# Substitutions in a nanobody directed at a bacterial four-helix bundle protein

Target, a bacterial four-helix bundle protein: MTENFQHKELAQGRWFSFDLMEQLGNIGSEVNRAINWKNKSDKQRSTNAFHRALELIYLTVEDKKNRKRLHEILLMREALCDFFVGQNQFKSTDQSWQKYFLQFGYAARRNRL

Starting nanobody, numbered sequentially along the chain: QVQLVESGGGVVQAGGSLRLSCAASGSGITILSMAWYRQAPGNVRRLVAAIFGSGGSTNYEDSVRGRFTISRDNAENTVSLQMNSLKPEDTAIYYCNVAAVNPRRRRLYLSWGQGTQVTVSS

In silico complex, binder last:
């Protein structure tokens, strides 16, 4: 069984060399993929992209330089989970998430995964 | 709901400086991010700078990096954009944008200011 080389590198330290804006940009790329697959009625690919976004958020929460911002990161995660797998009580939309993550895109381009 | 009050625009000579300000208010909200966008005539609104949460993490459009500084005053939920070494190409309407959550009402807000004109003359 081959292992995910990119995931192993991220877990071993590369993710933690990114600043928070770069981390948020990469999370946003996975969220955009999840939205695009959802709109094409491809539930499997949408769910896979959403789970990759959650993995990146987990690593972002574990990053010690983000300790003073955990409240905002965890609220973002809660609203995102509500959107993709919950009742959408936060009343978010495809457009609201795409606009939110657009703010971080330049940082992600510098350290794109 | 989130209310935004923008200020600080105006007319300035090339090479000059301006400071934009935007104060966000709303009951029970947590600010996820604050940003400045700009729109030149005949163009789409484009990101200029963003700051995440309570500050420290920023993102800049390449054309303003090193000249513009985004900062946040957490006590007043105010975001500022210090614009130095202004060029005629920076002429635009500048808009404040706020992403916020009310965790008790479980609502996500994306709110825009009304815009403030910045004009940089030669």
């Amino acid at each position: 069984m081959t292992e995910n080389f990119q995931h192993k590198e991220l877990a071993q330290g590369r993710w933690f060399s990114f600043d928070l804006m770069e981390q948020l940009g990469n999370i946003g790329s996975e969220v955009n993929r999840a939205i695009n697959w959802k709109n094409k009625s491809d539930k499997q690919r949408s769910t896979n992209a959403f789970h990759r976004a959650l993995e990146l958020i987990y690593l972002t929460v574990e990053d010690k330089k983000n300790r003073k911002r955990l409240h905002e990161i965890l609220l973002m995660r809660e609203a995102l989970c509500d959107f993709f797998v919950g009742q959408n009580q936060f009343k978010s939309t495809d457009q609201s998430w795409q606009k939110y993550f657009l703010q971080f895109g330049y940082a992600a381009r510098r350290n794109r995964l | 709901q989130v209310q935004l009050v923008e200020s600080g625009g105006g007319v300035v000579q090339a090479g000059g400086s301006l400071r934009l300000s935007c104060a966000a208010s709303g009951s029970g909200i947590t600010i996820l991010s604050m940003a400045w966008y700009r729109q030149a005539p005949g163009n789409v609104r484009r990101l200029v700078a963003a700051i995440f949460g309570s500050g420290g993490s920023t993102n800049y459009e390449d054309s303003v990096r090193g000249r513009f500084t985004i900062s946040r005053d957490n006590a007043e939920n105010t975001v500022s954009l210090q614009m130095n070494s202004l060029k005629p190409e920076d002429t635009a309407i500048y808009y404040c944008n706020v992403a916020a959550v009310n965790p008790r009402r479980r609502r996500l807000y994306l709110s825009w200011g009304q815009g403030t004109q910045v004009t940089v003359s030669s």

All structures and effects described here were computed, and none was measured by experiment.

## Serine in place of Ala50 and glutamine in place of Asn97

Ala50, in the binder's CDR2, rested against the target's Gln103, while Asn97 in CDR3 had no lasting contact. With both substitutions, predicted binding moved upward from the starting design, and this mutant became the incumbent, the best design so far. Ser50 kept the packing and added a hydrogen bond to the Gln103 backbone, whereas Gln97 only grazed the target's Lys99 and Gln103. The new bond was a plausible cause, although neither substitution was tested alone here.

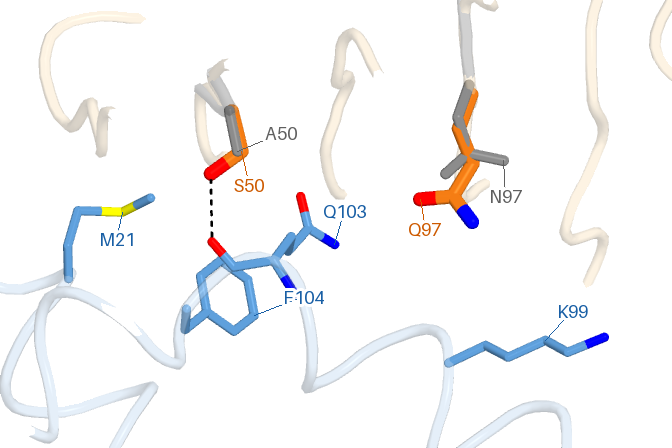
Serine in place of Ala50 and glutamine in place of Asn97 near target Lys99 and Gln103, with old side chains gray, new ones orange and target residues blue. Dashes in these pictures mark polar contacts in a single prediction; the discussion ignores those that don't recur across predictions.

## Phenylalanine in place of Leu32 and asparagine in place of Ser57

Leu32 in CDR1 lay against the target's Glu72 and Leu75; Ser57 in CDR2 touched its Leu20 and Met21 and hydrogen-bonded to Arg69. This mutant was predicted to bind far worse than the incumbent. It could not be placed reliably on the target, so neither larger side chain could be singled out.

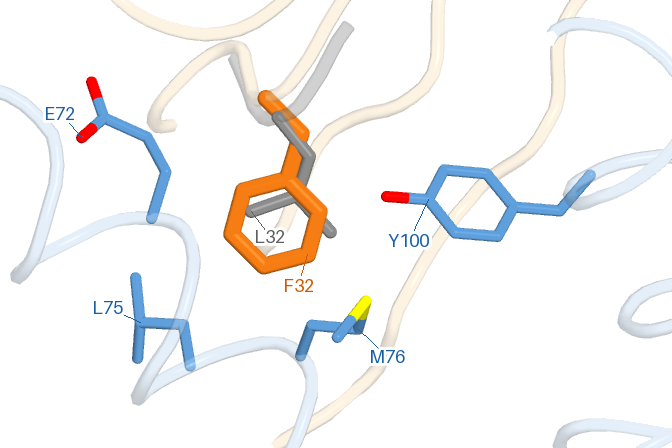
Phenylalanine in place of Leu32, laid onto the incumbent's pose beside target Glu72, Leu75, Met76 and Tyr100.

## Leucine in place of Ala99

The binder's Ala99, in CDR3, packed against the target's Tyr100. The predicted effect of leucine was strongly detrimental. No dependable complex emerged, leaving no contacts to explain the loss in this background.

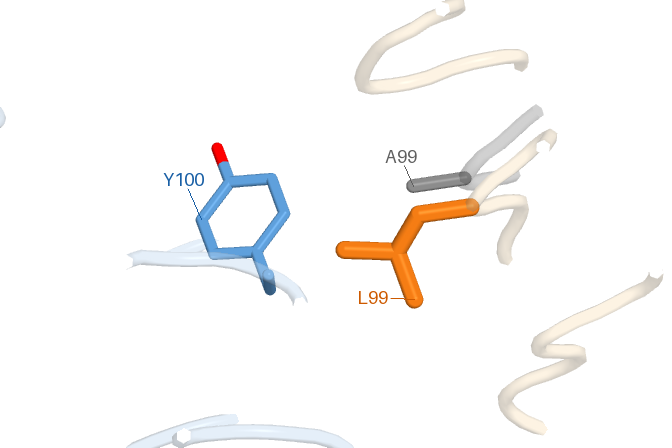
Leucine in place of Ala99, with target Tyr100.

## Tyrosine in place of Gly53

Gly53 in CDR2 just brushed the target's Glu72. When tyrosine was introduced, expected binding fell sharply. The binding mode became uncertain, perhaps because the loop lacked room for a ring or needed glycine's flexibility.

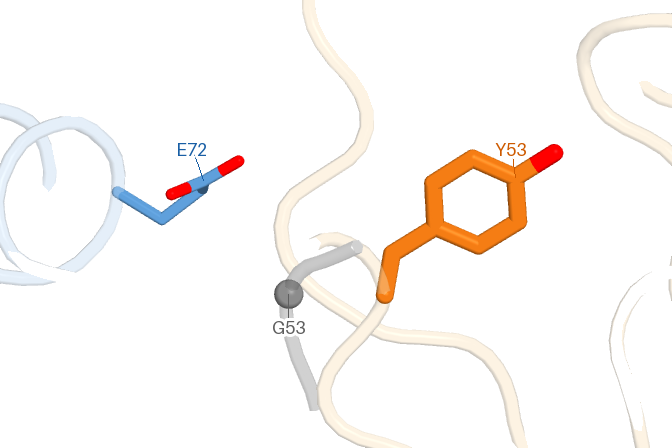
Tyrosine in place of Gly53, with target Glu72.

## Leucine in place of Arg106

Arg106 in CDR3 formed a salt bridge with the target's Glu78, and met Phe90 through packing and a backbone hydrogen bond. Predicted affinity with leucine showed a steep decline from the incumbent. No credible arrangement was found, possibly because a shorter, uncharged side chain could not pair with Glu78.

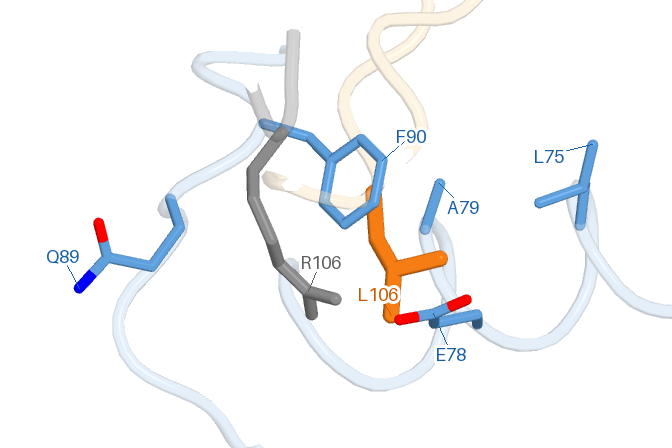
Leucine in place of Arg106, laid onto the incumbent's pose near target Glu78, Gln89 and Phe90.

## Aspartate in place of Leu110

Leu110 in CDR3 leaned on the target's Ser96. Once the binder acquired aspartate, the modelled complex was more stable, and the mutant became the incumbent. Asp110 formed a salt bridge with the target's Lys99. Neighboring contacts also shifted, but supplying an opposite charge for this lysine was the likeliest benefit.

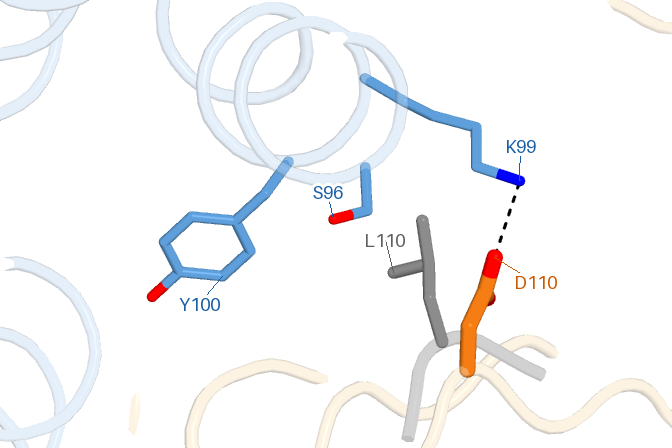
Aspartate in place of Leu110, with target Ser96, Lys99 and Tyr100.

## Lysine in place of Arg106

The binder's Arg106 now bridged to the target's Glu78 and Asp82, hydrogen-bonded to Gln89, and packed against Gln89 and Phe90. With lysine, predicted binding moved in neither direction, and the incumbent was retained. Lys106 preserved the Glu78 bridge and the packing but lost the other bonds. Set beside the leucine mutant, this suggested that a long, positive side chain was what mattered.

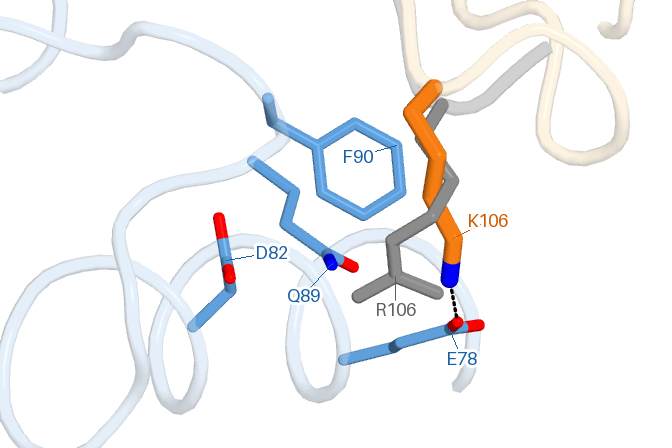
Lysine in place of Arg106, with target Glu78, Asp82, Gln89 and Phe90.

## Valine in place of Ser57

The binder's Ser57 still touched the target's Leu20 and Met21 and hydrogen-bonded to Arg69. The valine mutant was predicted to bind far worse. Val57 packed against the same residues but could not hydrogen-bond to Arg69, and the binder's Ser50 lost its bond to target Gln103. A hydroxyl apparently suited this partly polar site better than extra hydrocarbon.

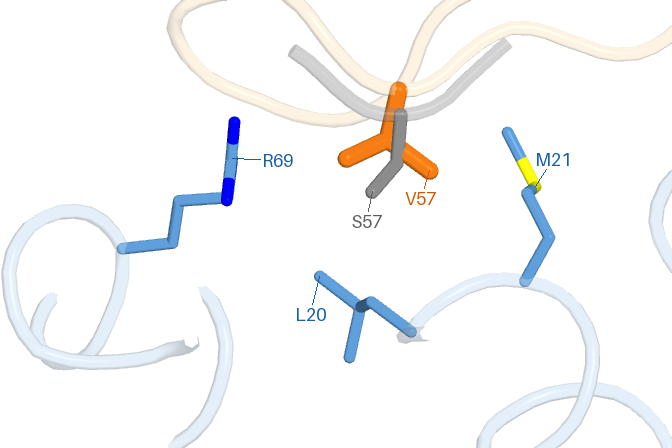
Valine in place of Ser57, with target Leu20, Met21 and Arg69.

## Asparagine in place of Gln97

The binder's Gln97 made only glancing contact with the target's Gln103. The predicted effect of restoring asparagine was strongly favorable, making this mutant the incumbent. Asn97 hydrogen-bonded to the target's Lys99, while CDR1 engaged target Tyr100 through a Leu32 backbone hydrogen bond and Ser33 packing. Asparagine had made no such bond in the starting design, so Asp110 may have positioned the lysine for the shorter amide.

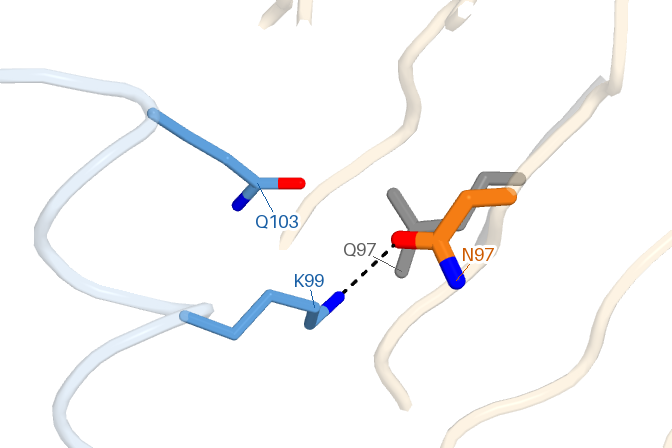
Asparagine in place of Gln97, with target Lys99 and Gln103.

## Threonine in place of Ser57 and leucine in place of Ala99

In the new incumbent, Ser57 contacted the target's Leu20 and Met21, and Ala99 its Tyr100. When both substitutions were applied, expected binding stayed about flat, and neither was kept. Thr57 touched only Met21, and Leu99 remained against Tyr100. Threonine has valine's shape but retains a hydroxyl, which may explain why it was tolerated.

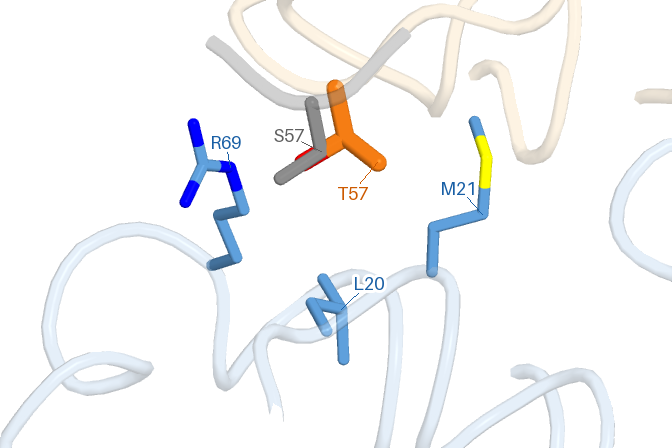
Threonine in place of Ser57, with target Leu20, Met21 and Arg69.

## Leucine in place of Ala99

Leucine alone next replaced the binder's Ala99, which lay against the target's Tyr100. Predicted affinity showed no real departure from the incumbent, which was retained. Leu99 packed on the same ring, with small gains and losses elsewhere. The contrast with the earlier leucine mutant suggested that Asp110 and Asn97 now anchored the binder well enough to accommodate the bulk.

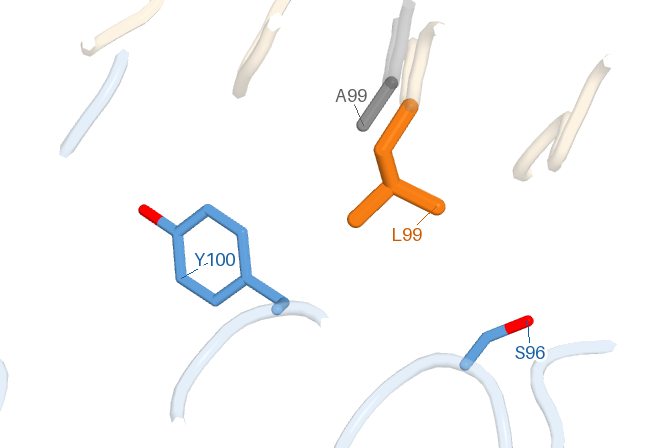
Leucine in place of Ala99, with target Ser96 and Tyr100.

## Phenylalanine in place of Leu32

The binder's Leu32 packed against the target's Glu72 and Tyr100, and its backbone hydrogen-bonded to Tyr100. With phenylalanine, the modelled complex was less stable. Phe32 touched Leu75, Met76 and Tyr100 but gave up Glu72 and the hydrogen bond, and the binder's Ser33 and Ser50 lost packing. The rigid ring probably displaced its neighbors.

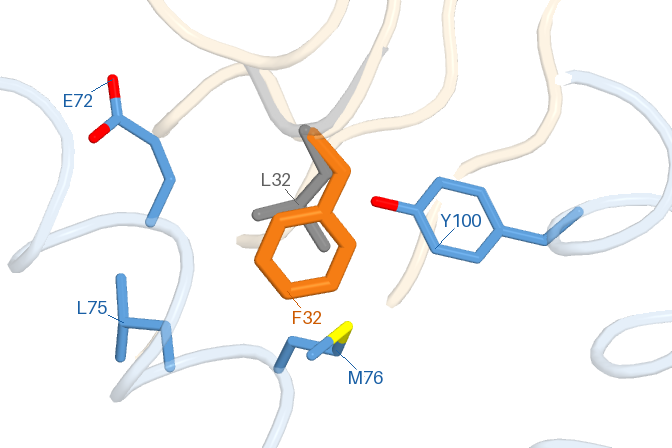
Phenylalanine in place of Leu32, with target Glu72, Leu75, Met76 and Tyr100.

## Lysine in place of Ser54 and tryptophan in place of Pro103

Ser54 in CDR2 hydrogen-bonded to the target's Glu72 through backbone and side chain; Pro103 in CDR3 rested on its Leu75. Together, the substitutions sent predicted binding steeply downward. Lys54 merely skimmed Lys68, Arg69 and Glu72, while Trp103 spread over Leu75, Glu78 and Phe90. Losing the Glu72 bonds may have been costly, but the substitutions were not tested separately.

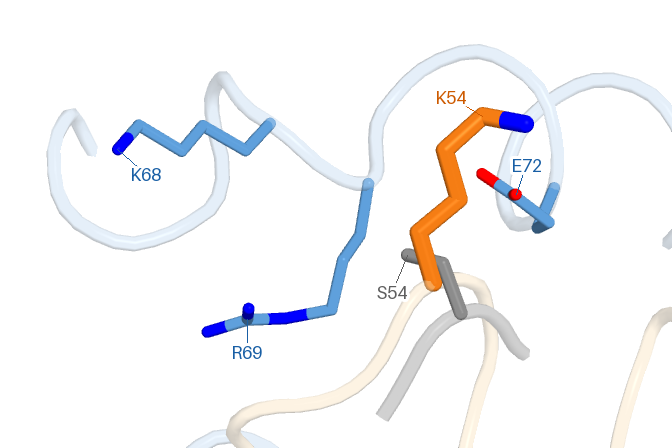
Lysine in place of Ser54, with target Lys68, Arg69 and Glu72.

## Serine in place of Asp110

The binder's Asp110 packed against the target's Lys99 and formed a salt bridge with it. The serine mutant was expected to bind far worse. Ser110 held no persistent contact, and the binder's Asn97 also lost its bond to Lys99, supporting the inference that the carboxylate held the lysine in position.

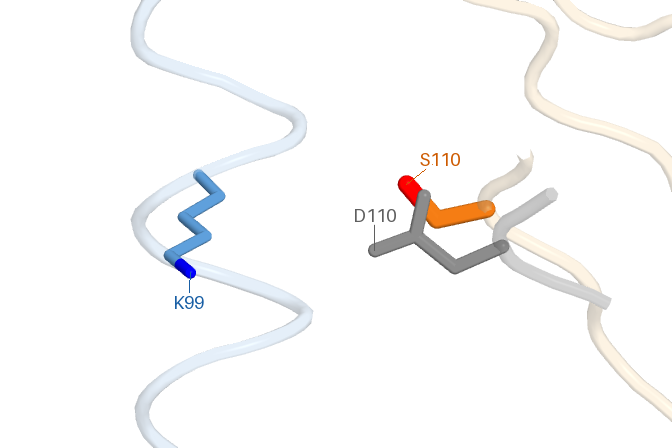
Serine in place of Asp110, with target Lys99.

## Tyrosine in place of Asn97

The binder's Asn97 hydrogen-bonded to the target's Lys99. The predicted effect of tyrosine was severely detrimental. Tyr97 packed against Lys99 and Gln103 without that bond, and CDR1 loosened from target Tyr100. Like glutamine, tyrosine seemed too long for the site.

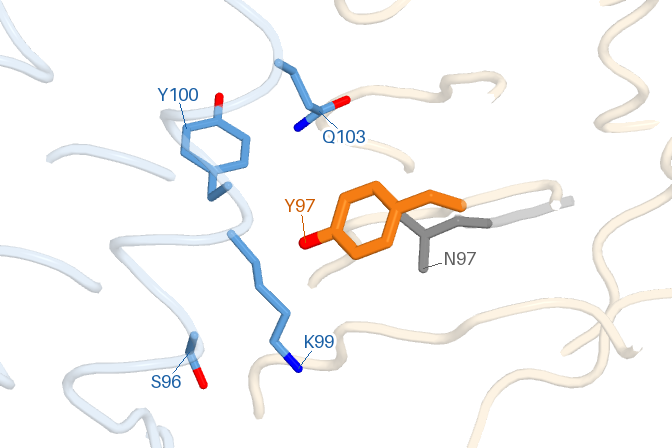
Tyrosine in place of Asn97, with target Ser96, Lys99, Tyr100 and Gln103.

## Glutamate in place of Gly55

The backbone of Gly55 in CDR2 hydrogen-bonded to the target's Arg69. When glutamate was introduced, computed binding dropped sharply. Glu55 kept that bond and gained a salt bridge with target Lys68, yet the binder's Leu32, Ser33 and Asn97 lost interactions with target Tyr100 and Lys99. The local contacts did not explain the decline; the turn may have required glycine.

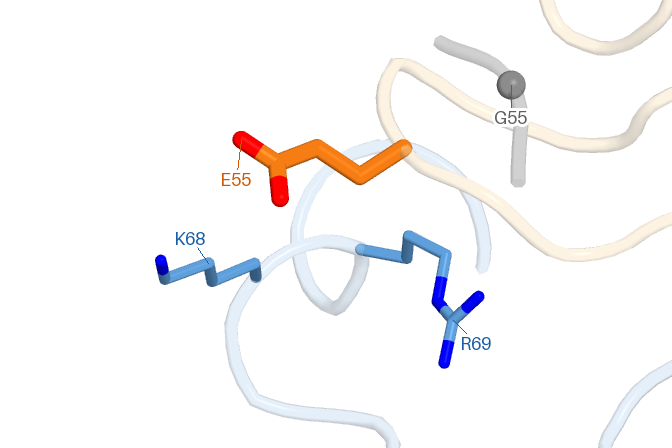
Glutamate in place of Gly55, with target Lys68 and Arg69.

## The final design

The best design carried serine in place of Ala50 and aspartate in place of Leu110, with Asn97 restored. Its interface was modelled with confidence, and it was predicted to bind far better than the starting nanobody.

Final sequence: QVQLVESGGGVVQAGGSLRLSCAASGSGITILSMAWYRQAPGNVRRLVASIFGSGGSTNYEDSVRGRFTISRDNAENTVSLQMNSLKPEDTAIYYCNVAAVNPRRRRLYDSWGQGTQVTVSS

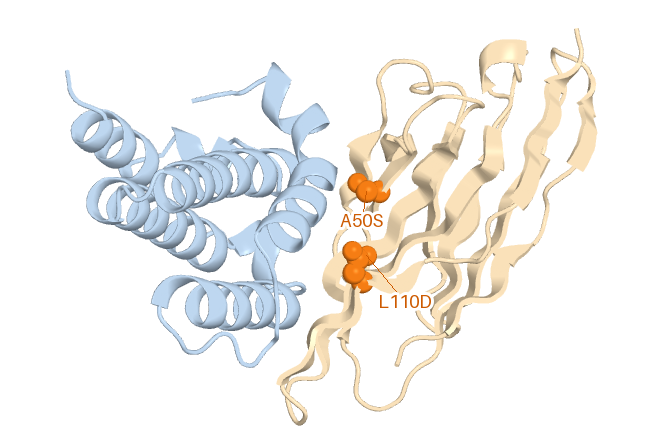
The final complex, with the target pale blue, the binder pale orange and side chains differing from the start as orange spheres.

The predictions favored a binder that met the target's Lys99 with an acid at position 110 and a short amide at 97, and its Glu78 with arginine or lysine at 106. Small hydroxyl side chains suited binder positions 50, 54 and 57, facing target Gln103, Glu72 and Met21 respectively, although only 57 was probed alone. The binder's Leu32, Ser33 and Ala99 covered target Tyr100, and its Phe52, never varied, lay on the largely hydrophobic patch of Leu20, Leu24, Ile73 and Phe104.

The predictions disfavored removing the charge at binder position 106 or 110, replacing Gly53 or Gly55 with large residues, and placing valine at 57 or an aromatic ring at 32 or 97. Extra bulk at 99 was at best neutral.